# Editing a two-helix minibinder against a Nocardia DUF7691 protein

The target is a DUF7691 family protein from Nocardia, and the sequence used may be a single domain of it.

Target sequence: MGYGIVPYAVDTKVLRQPHAFTVDPTGFFEWMSEVHLQDGGSEVDAQRDALRELFFCQSHTGHGSGYGYALEILCQRFGGRLNNEFWYPFGDSWLETVGAGLRSLGALFDPNVLLDTGAPVALPRIDDFPVIGHVLRPALIRLTNELAGVNLSAVDKGVAGAIRNLGEWARFCAAADEEDFDLVCFYY

Starting design, a 65-residue minibinder: MSEEEIEFLEEIEIEFQERHDRIMELIDSNDDSDSGINAELKFFVQKEYHKFQRELAELMEELEQ

Modelled complex:
Amino acid sequence: MGYGIVPYAVDTKVLRQPHAFTVDPTGFFEWMSEVHLQDGGSEVDAQRDALRELFFCQSHTGHGSGYGYALEILCQRFGGRLNNEFWYPFGDSWLETVGAGLRSLGALFDPNVLLDTGAPVALPRIDDFPVIGHVLRPALIRLTNELAGVNLSAVDKGVAGAIRNLGEWARFCAAADEEDFDLVCFYY
Amino acid sequence: MSEEEIEFLEEIEIEFQERHDRIMELIDSNDDSDSGINAELKFFVQKEYHKFQRELAELMEELEQ
């Protein structure tokens, strides 16, 4: 496959204390670990420890990619994966290309924030993958407004698709008055 | 709330997670490229599921106090 962005809509307040949003935290953790980690390789134990620490809000004892993938599991359980058709896979210049398309349409949103803002919760250092970024709901509301009425036929077809995906992500997070969805992105 | 009622709600919580996964898989398996209909279905299903999950957690919090 290739590298790209896997985006999630999730309430980042929930990510700060996920156990508090479950009926039986211990049982939920055991079920979640079984579903997501049963077929892992030798690093499964480190990833399970990372997931436990993030889910139960414990002090972090390790480092590395396991914390990033554990956070993604939490985004799946407490949020929802969004459509990334034009964001997976993509080449090195895609963020710059989509950014240029947005600017030509008059939008101020900089796609680099999808990956350069870090995780929405404190994590140990991750030296490699996944790269993590997030966009809070107020910025997603602004993006929805910036994209209102833009003419996507004025840009390249692939770029138009990527901007359409961005608009879908922003509208999903911005639309619910009763929900505080933020966008969390994983690049791998 | 009785211990049995709490255990029942715990079982419901896991069942809804599993049902949600199966519904999302069904939507993904029928996804047409460029289809706004599938995006709207996912949007609706995710919003309703998240709303239920939050309401269940709030109910449990109230019953424990």
């Amino acid at each position: 496959m290739g590298y790209g962005i896997v985006p999630y809509a999730v309430d980042t307040k929930v990510l700060r204390q996920p156990h508090a949003f479950t009926v039986d935290p211990t049982g939920f953790f055991e079920w979640m670990s079984e579903v997501h980690l049963q077929d892992g390789g030798s690093e499964v134990d480190a990833q399970r420890d990372a997931l436990r620490e993030l889910f139960f809000c414990q002090s972090h004892t390790g480092h590395g990619s396991g914390y990033g993938y554990a956070l993604e599991i939490l985004c799946q359980r407490f949020g929802g994966r969004l459509n990334n058709e034009f964001w997976y896979p993509f080449g090195d210049s895609w963020l710059e290309t989509v950014g240029a398309g947005l600017r030509s349409l008059g939008a101020l949103f900089d796609p680099n924030v999808l990956l350069d803002t870090g995780a929405p919760v404190a994590l140990p250092r991750i030296d490699d993958f996944p790269v993590i970024g997030h966009v809070l709901r107020p910025a997603l509301i602004r993006l929805t407004n910036e994209l209102a009425g833009v003419n996507l036929s004025a840009v390249d077809k692939g770029v138009a698709g990527a901007i359409r995906n961005l608009g879908e992500w922003a509208r999903f997070c911005a639309a619910a008055d009763e929900e505080d969805f933020d966008l969390v992105c994983f690049y791998y | 709330m009785s211990e049995e009622e709490i255990e029942f709600l715990e079982e419901i919580e896991i069942e809804f997670q599993e049902r949600h996964d199966r519904i999302m898989e069904l939507i993904d398996s029928n996804d047409d490229s460029d289809s706004g209909i599938n995006a709207e279905l996912k949007f609706f299903v995710q919003k309703e599921y998240h709303k239920f999950q939050r309401e269940l957690a709030e109910l449990m919090e109230e019953l424990e106090q």

The site combines helices and loops. Binder helix 1 lies along target V23, F28, W31 and R77, while helix 2 runs past target G80, F172, F181, E179 and F21. All structures and binding effects here are computational estimates that experiments would have to confirm.

Each candidate is made from, and compared with, the best design so far, called the incumbent. Edits always refer to the binder, and target residues are labelled as such.

## R54K/L56M

Binder R54 forms salt bridges with target E178 and E179, and L56 rests on target V23. The modelled interaction is essentially unchanged, so the starting design remains the incumbent. K54 trades the salt bridges for a hydrogen bond to the target E178 backbone, and M56 only grazes target V23. Keeping the positive charge and hydrophobic character may be enough here.

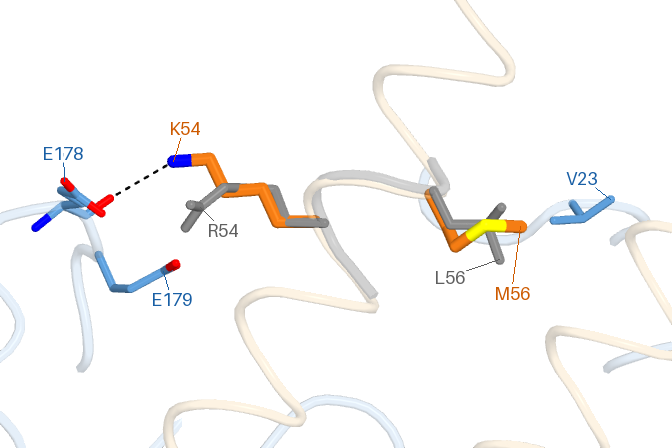
R54K/L56M beside target V23, E178 and E179, with old side chains gray, new ones orange and target residues blue. Throughout, dashed lines are the polar contacts of just the one model drawn; a bond that most other predictions lack is treated as absent in the text.

## S33H/K47I/H50Y

Binder loop residue S33 brushes target E85. K47 lies against target F172 and F181, H50 touches target F181, and they hydrogen-bond to the target F172 and F78 backbones, respectively. The set is predicted to be harmless but brings no gain, and is not kept. H33 has no steady partner, I47 still meets target F172, and Y50 hydrogen-bonds to target D11 while touching E179 and F181. These contacts may offset the lost backbone bonds and R54's lost bridge to target E178.

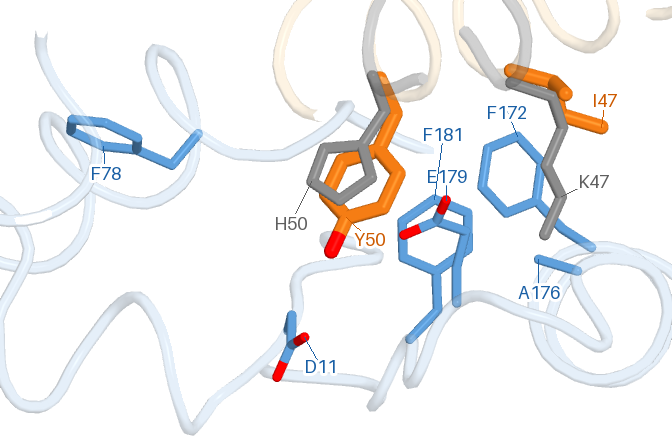
H50Y and K47I with target D11, F78, F172 and F181.

## K47D/Q53L

Binder K47 contacts target F172 and F181, whereas Q53 only skims target R77 and F78. The modelled interaction gets weaker, and the incumbent stays. No reliable bound arrangement emerges. Aspartate plausibly fits poorly against aromatic rings near the acidic target E179, though the leucine could also contribute.

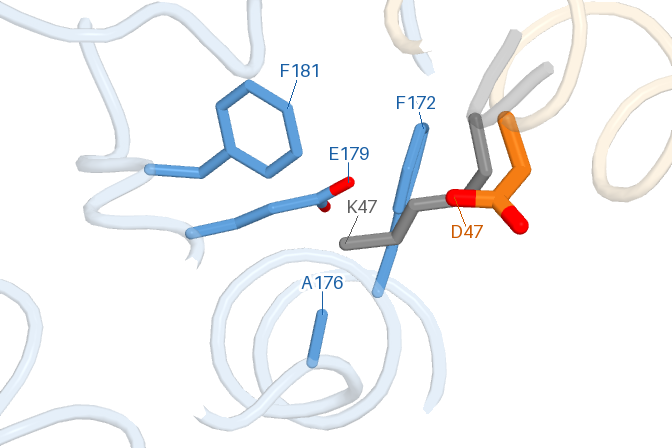
K47D with target F172, A176, E179 and F181.

## Q17I/F43M

Binder Q17 lies on target F28 and W31 and hydrogen-bonds to the side chain and backbone of target R77. F43 rests on target F172. The pair is predicted to be harmful and is dropped. The placement becomes uncertain, so contacts cannot explain the result. A bulky branched residue beside target R77, or the loss of binder F43's ring, could be responsible.

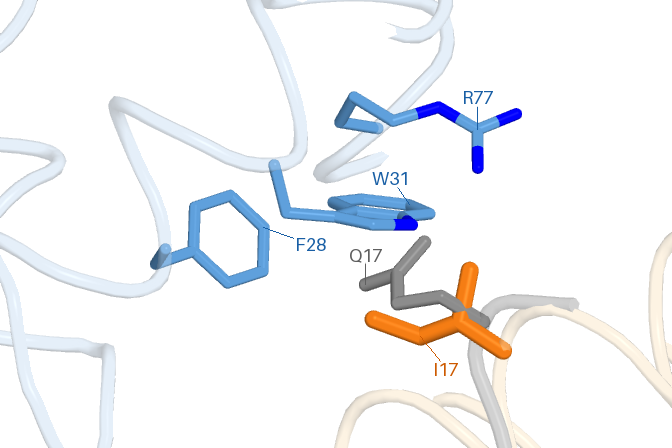
Q17I with target F28, W31 and R77.

## H20R

Binder H20, in helix 1, has no persistent target contact. With arginine the modelled interaction gets stronger, and this candidate becomes the incumbent. R20 hydrogen-bonds to the backbone of target Q76 and G79. Its long side chain probably reaches carbonyl oxygens that histidine cannot, outweighing repulsion from the nearby target R77.

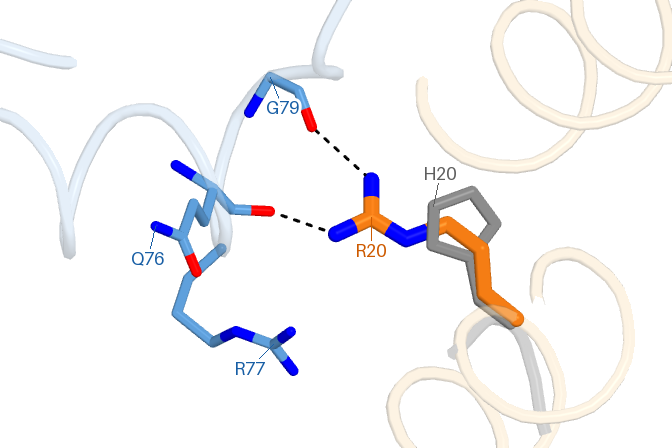
H20R with target Q76, R77 and G79.

## L9T/Q17M/M60F

Binder L9 and M60 both touch target V23 in the starting design, and Q17 bridges target F28, W31 and R77. Predicted binding weakens, and the edits are discarded. The binder cannot be placed with confidence. Reshaping the cover over target V23 may be costly, as may a long nonpolar side chain beside target R77.

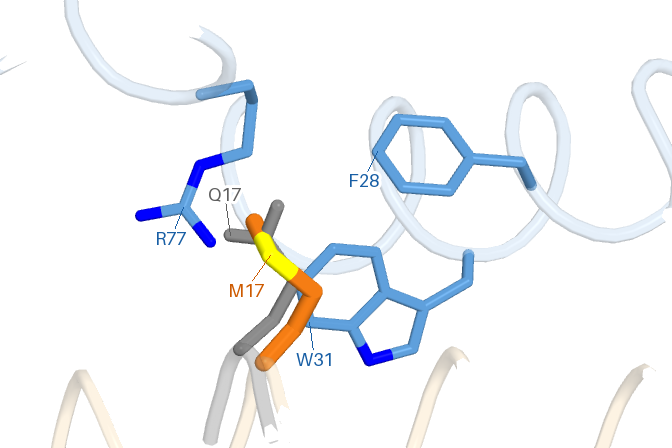
Q17M with target F28, W31 and R77.

## E10D/E13M/Q46K

Binder E10 sits near target D24 and hydrogen-bonds to the target F28 backbone. E13 lies across target T22, V23 and F28, bonding to the V23 backbone, and Q46 touches target G80 and F172. The modelled interaction gets much weaker, leaving the incumbent in place. There is no dependable complex to inspect. Methionine cannot reproduce E13's hydrogen bond, which makes it a suspect, but no edit is tested alone.

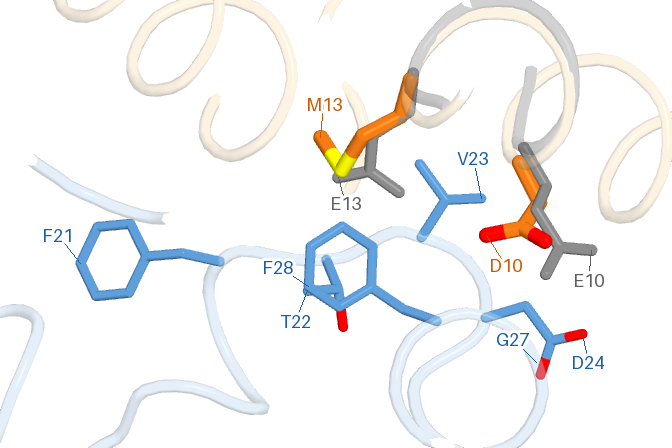
E10D and E13M with target T22, V23, D24 and F28.

## S35K/A57L

Binder S35 has no steady contact, and A57 only just reaches target F21. The pair is predicted to be very helpful and is carried forward. L57 nestles against target F21, T22 and V23, while K35 remains unengaged. Filling space over this hydrophobic patch is the likely reason, although a contribution from K35 cannot be excluded.

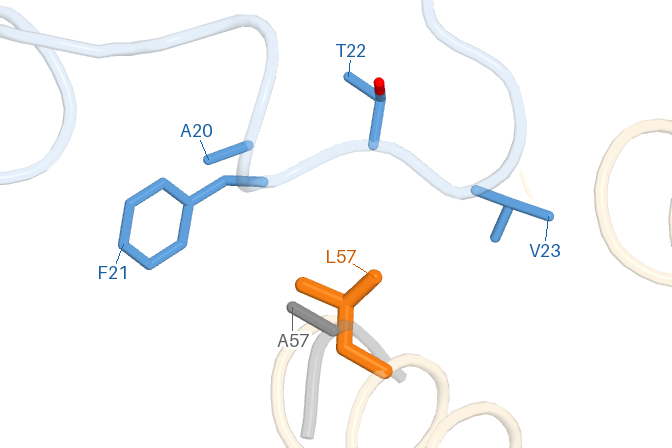
A57L with target A20, F21, T22 and V23.

## K47S/Y49F/L57M

Binder K47 leans on target F172, Y49 grazes target R77, and L57 covers target F21, T22 and V23. The modelled interaction weakens, so the incumbent is retained. S47 and F49 make no lasting contact, and M57 keeps leucine's partners. Serine is probably too short to reach the target ring, and flexible methionine may fit less snugly.

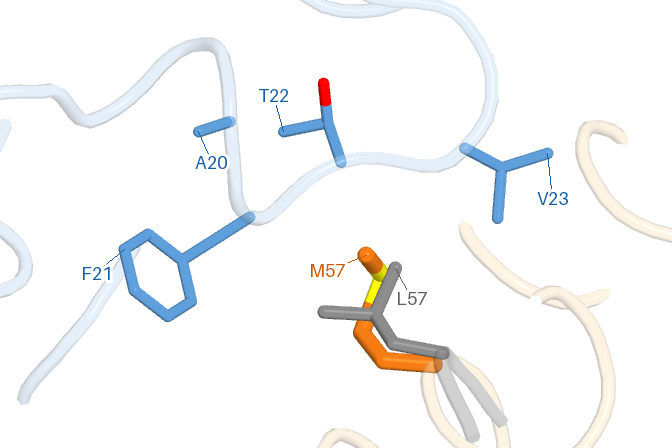
L57M with target A20, F21, T22 and V23.

## E10I/K42V/Y49M

Binder E10 hydrogen-bonds to the backbone of target D24 and F28, K42 bonds to target N83, and Y49 skims target R77. These edits are predicted to be harmful and are not adopted. I10 touches only target D24, V42 brushes target R81, and M49 is unengaged. Binder H50 gains target F78, but Q53 loses its bond to the target F21 backbone and L57 leaves target V23. The combined losses may explain the decline.

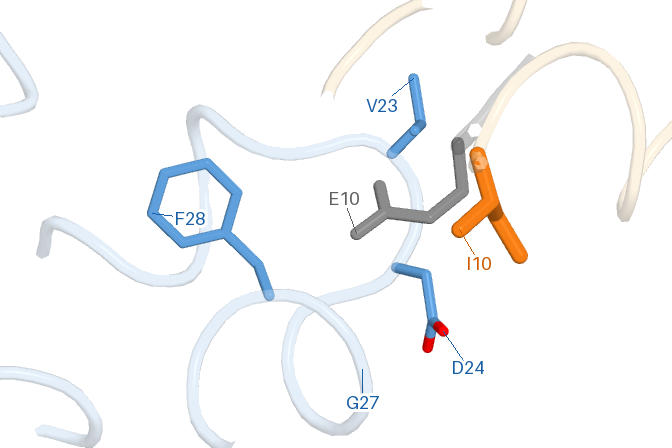
E10I with target V23, D24, G27 and F28.

## E10L/E13R

Binder E10 and E13 both hydrogen-bond to the backbone of the target segment from V23 to F28. Predicted binding falls sharply, and the pair is rejected. The model finds no convincing placement. This is another large loss involving E13, suggesting that its carboxylate matters, though position 10 changes in both cases.

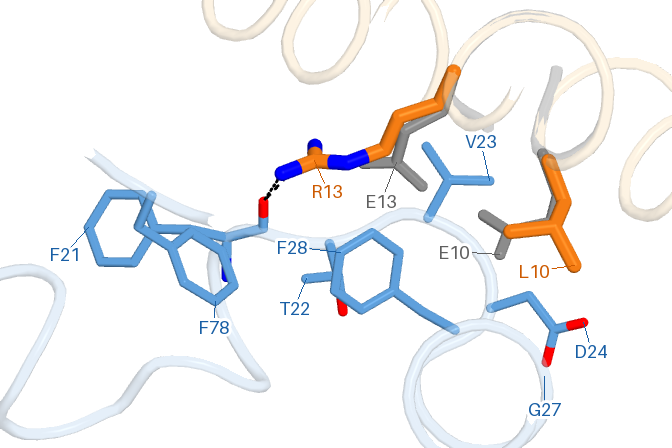
E13R and E10L with target T22, V23, D24 and F28.

## I6Y/Q46V

Binder I6 touches target D24. Q46 lies on target G80 and F172 and bonds to the target R81 backbone. The modelled interaction gets stronger, giving a new incumbent. V46 sits against target G79, G80 and F181, while Y6 only brushes target V23. Binder H50 and Q53 gain contact with target F21, although E10 loses its bond to the target F28 backbone. Compact valine may let helix 2 settle closer, but its effect is not separated from the tyrosine's.

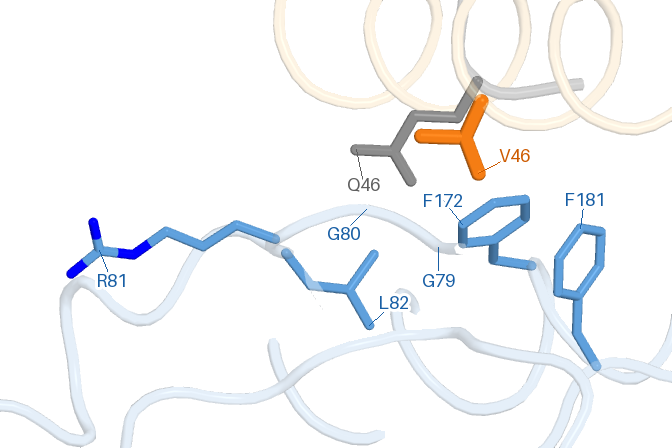
Q46V with target G79, G80, R81, F172 and F181.

## E10V/Q17A/H50M

Binder E10 sits close to the like-charged target D24, Q17 retains its bonds to target R77, and H50 touches target F21, E179 and F181. The combination is predicted to be helpful and replaces the incumbent. V10 meets target D24 without repulsion, A17 touches target W31, and M50 lies among target F21, F78 and F181. Binder Y6 also settles onto target V23, while V46 leaves target G80.

Methionine plausibly suits this aromatic cluster, though credit cannot be divided. Q17's hydrogen bonds appear dispensable here, so the earlier isoleucine and methionine candidates may have suffered from nonpolar bulk or from their accompanying edits.

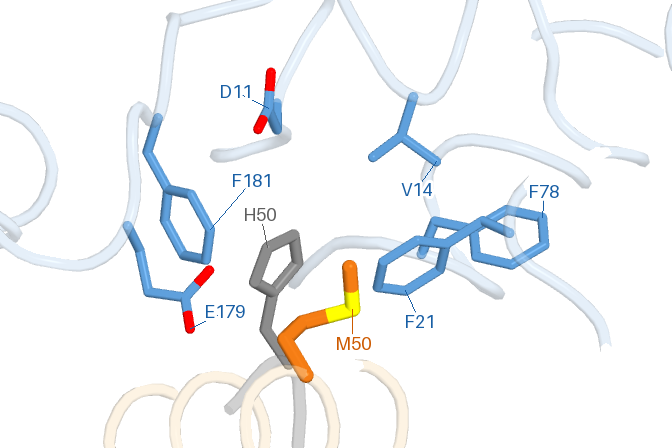
H50M with target F21, F78, E179 and F181.

## R20P

Binder R20 hydrogen-bonds to the backbone of target Q76 and G79. With proline the modelled interaction is far weaker, and arginine stays. P20 makes no steady contact. Binder F43 loses target A9 and K47 loses target F181, and new contacts from binder A17, K42 and V46 do not compensate. Besides removing arginine's bonds, proline probably distorts helix 1.

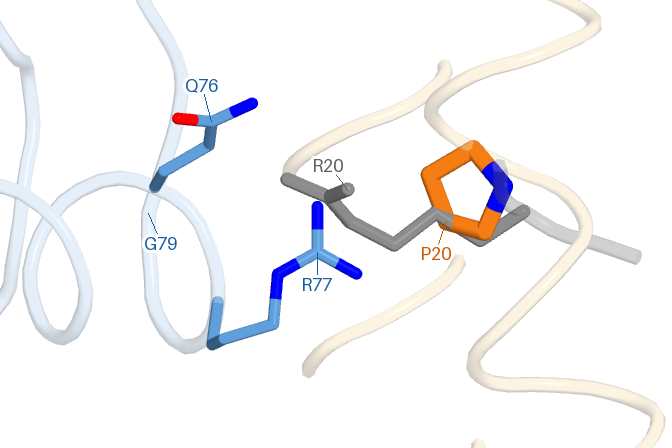
R20P with target Q76, R77 and G79.

## I37K

Binder I37, early in helix 2, has no stable target partner. The edit is predicted to be neutral and is not carried forward. K37 is likewise unengaged, which probably explains the tolerance. Binder A39 loses target F172 and E40 loses its salt bridge to target R171, with little apparent cost.

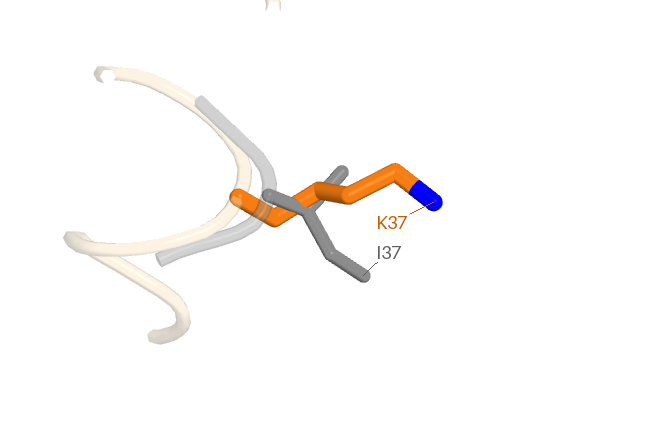
I37K, with no target residue close enough to be drawn.

## R54K/L57Y

Binder R54 touches target F21 and pairs with target E179, while L57 covers target F21, T22 and V23. The modelled interaction gets weaker, and the incumbent stands. K54 has no steady contact, Y57 only grazes target A20, T22 and V23, and binder M50 and Q53 stop packing against target F21. Because R54K was tolerated earlier, an oversized tyrosine is the likelier cause.

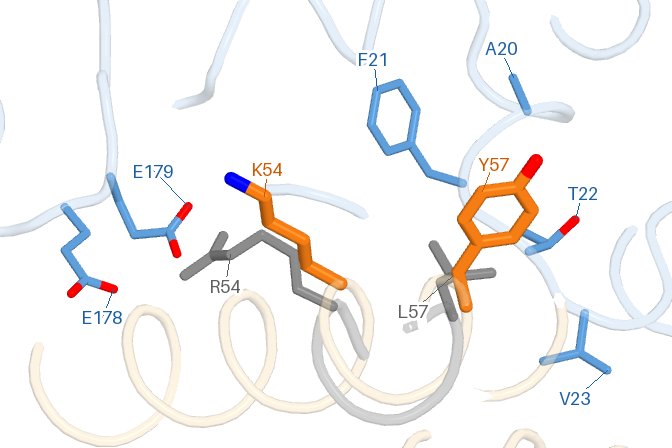
L57Y and R54K with target F21, T22, V23 and E179.

## A17N/Q53K/L57Y

Binder A17 touches target W31, Q53 rests on target F21 and bonds to its backbone, and L57 covers target F21 through V23. This set is predicted to be very harmful and is discarded. N17 keeps target W31 and K53 keeps the backbone bond, but Y57 merely brushes target A20. Binder M50 loses target F21, F43 loses target A9, and E13 loses its bond to the target D24 backbone, although Y6 gains a bond to that residue. Tyrosine 57 may again pry the interface open, with the other edits possibly adding to the loss.

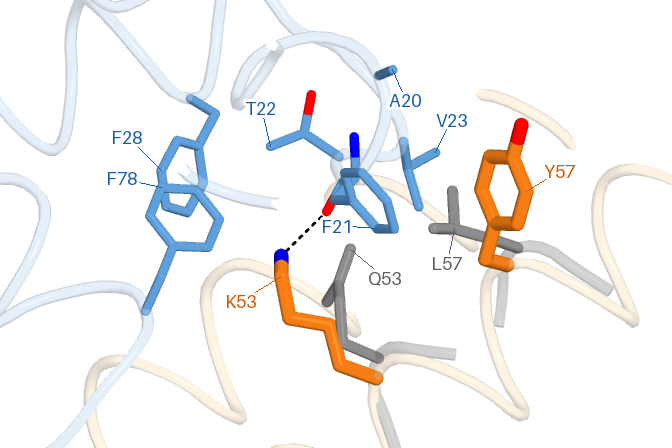
Q53K and L57Y with target A20, F21, T22 and V23.

## The final design

The overall best carries I6Y/E10V/Q17A/H20R/S35K/Q46V/H50M/A57L. It is predicted to bind far better than the starting design, with a confidently modelled interface.

Final sequence: MSEEEYEFLVEIEIEFAERRDRIMELIDSNDDSDKGINAELKFFVVKEYMKFQRELLELMEELEQ

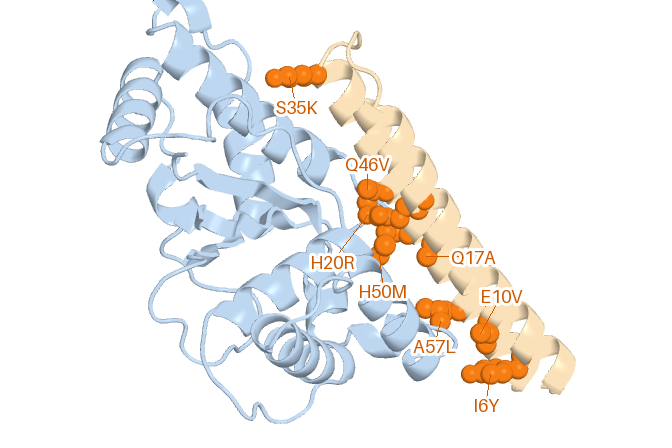
The final complex, with the target pale blue, the binder pale orange and side chains that differ from the start as orange spheres.

## What this target wants from a binder

The predictions favor medium-sized hydrophobic side chains along helix 2: leucine at 57 over target F21, T22 and V23, methionine at 50 among target F21, F78 and F181, and valine at 46 against target G79 and F181. Binder F43 and K47 add cover over the target F172 and F181 region, Q53 bonds to the target F21 backbone, and R54 pairs with target E179.

On helix 1, they favor arginine at 20, the only gain traced to a single edit, and glutamate at 13, both bonding to target backbone. Small residues at 10 and 17 are accommodated, while binder I14 and E18 meet target W31 and D21 pairs with target R77.

The clearest predicted liability is proline at 20. On evidence from combined edits, the predictions also disfavor tyrosine at 57, replacing E13, large hydrophobes at 17, and aspartate or serine at 47.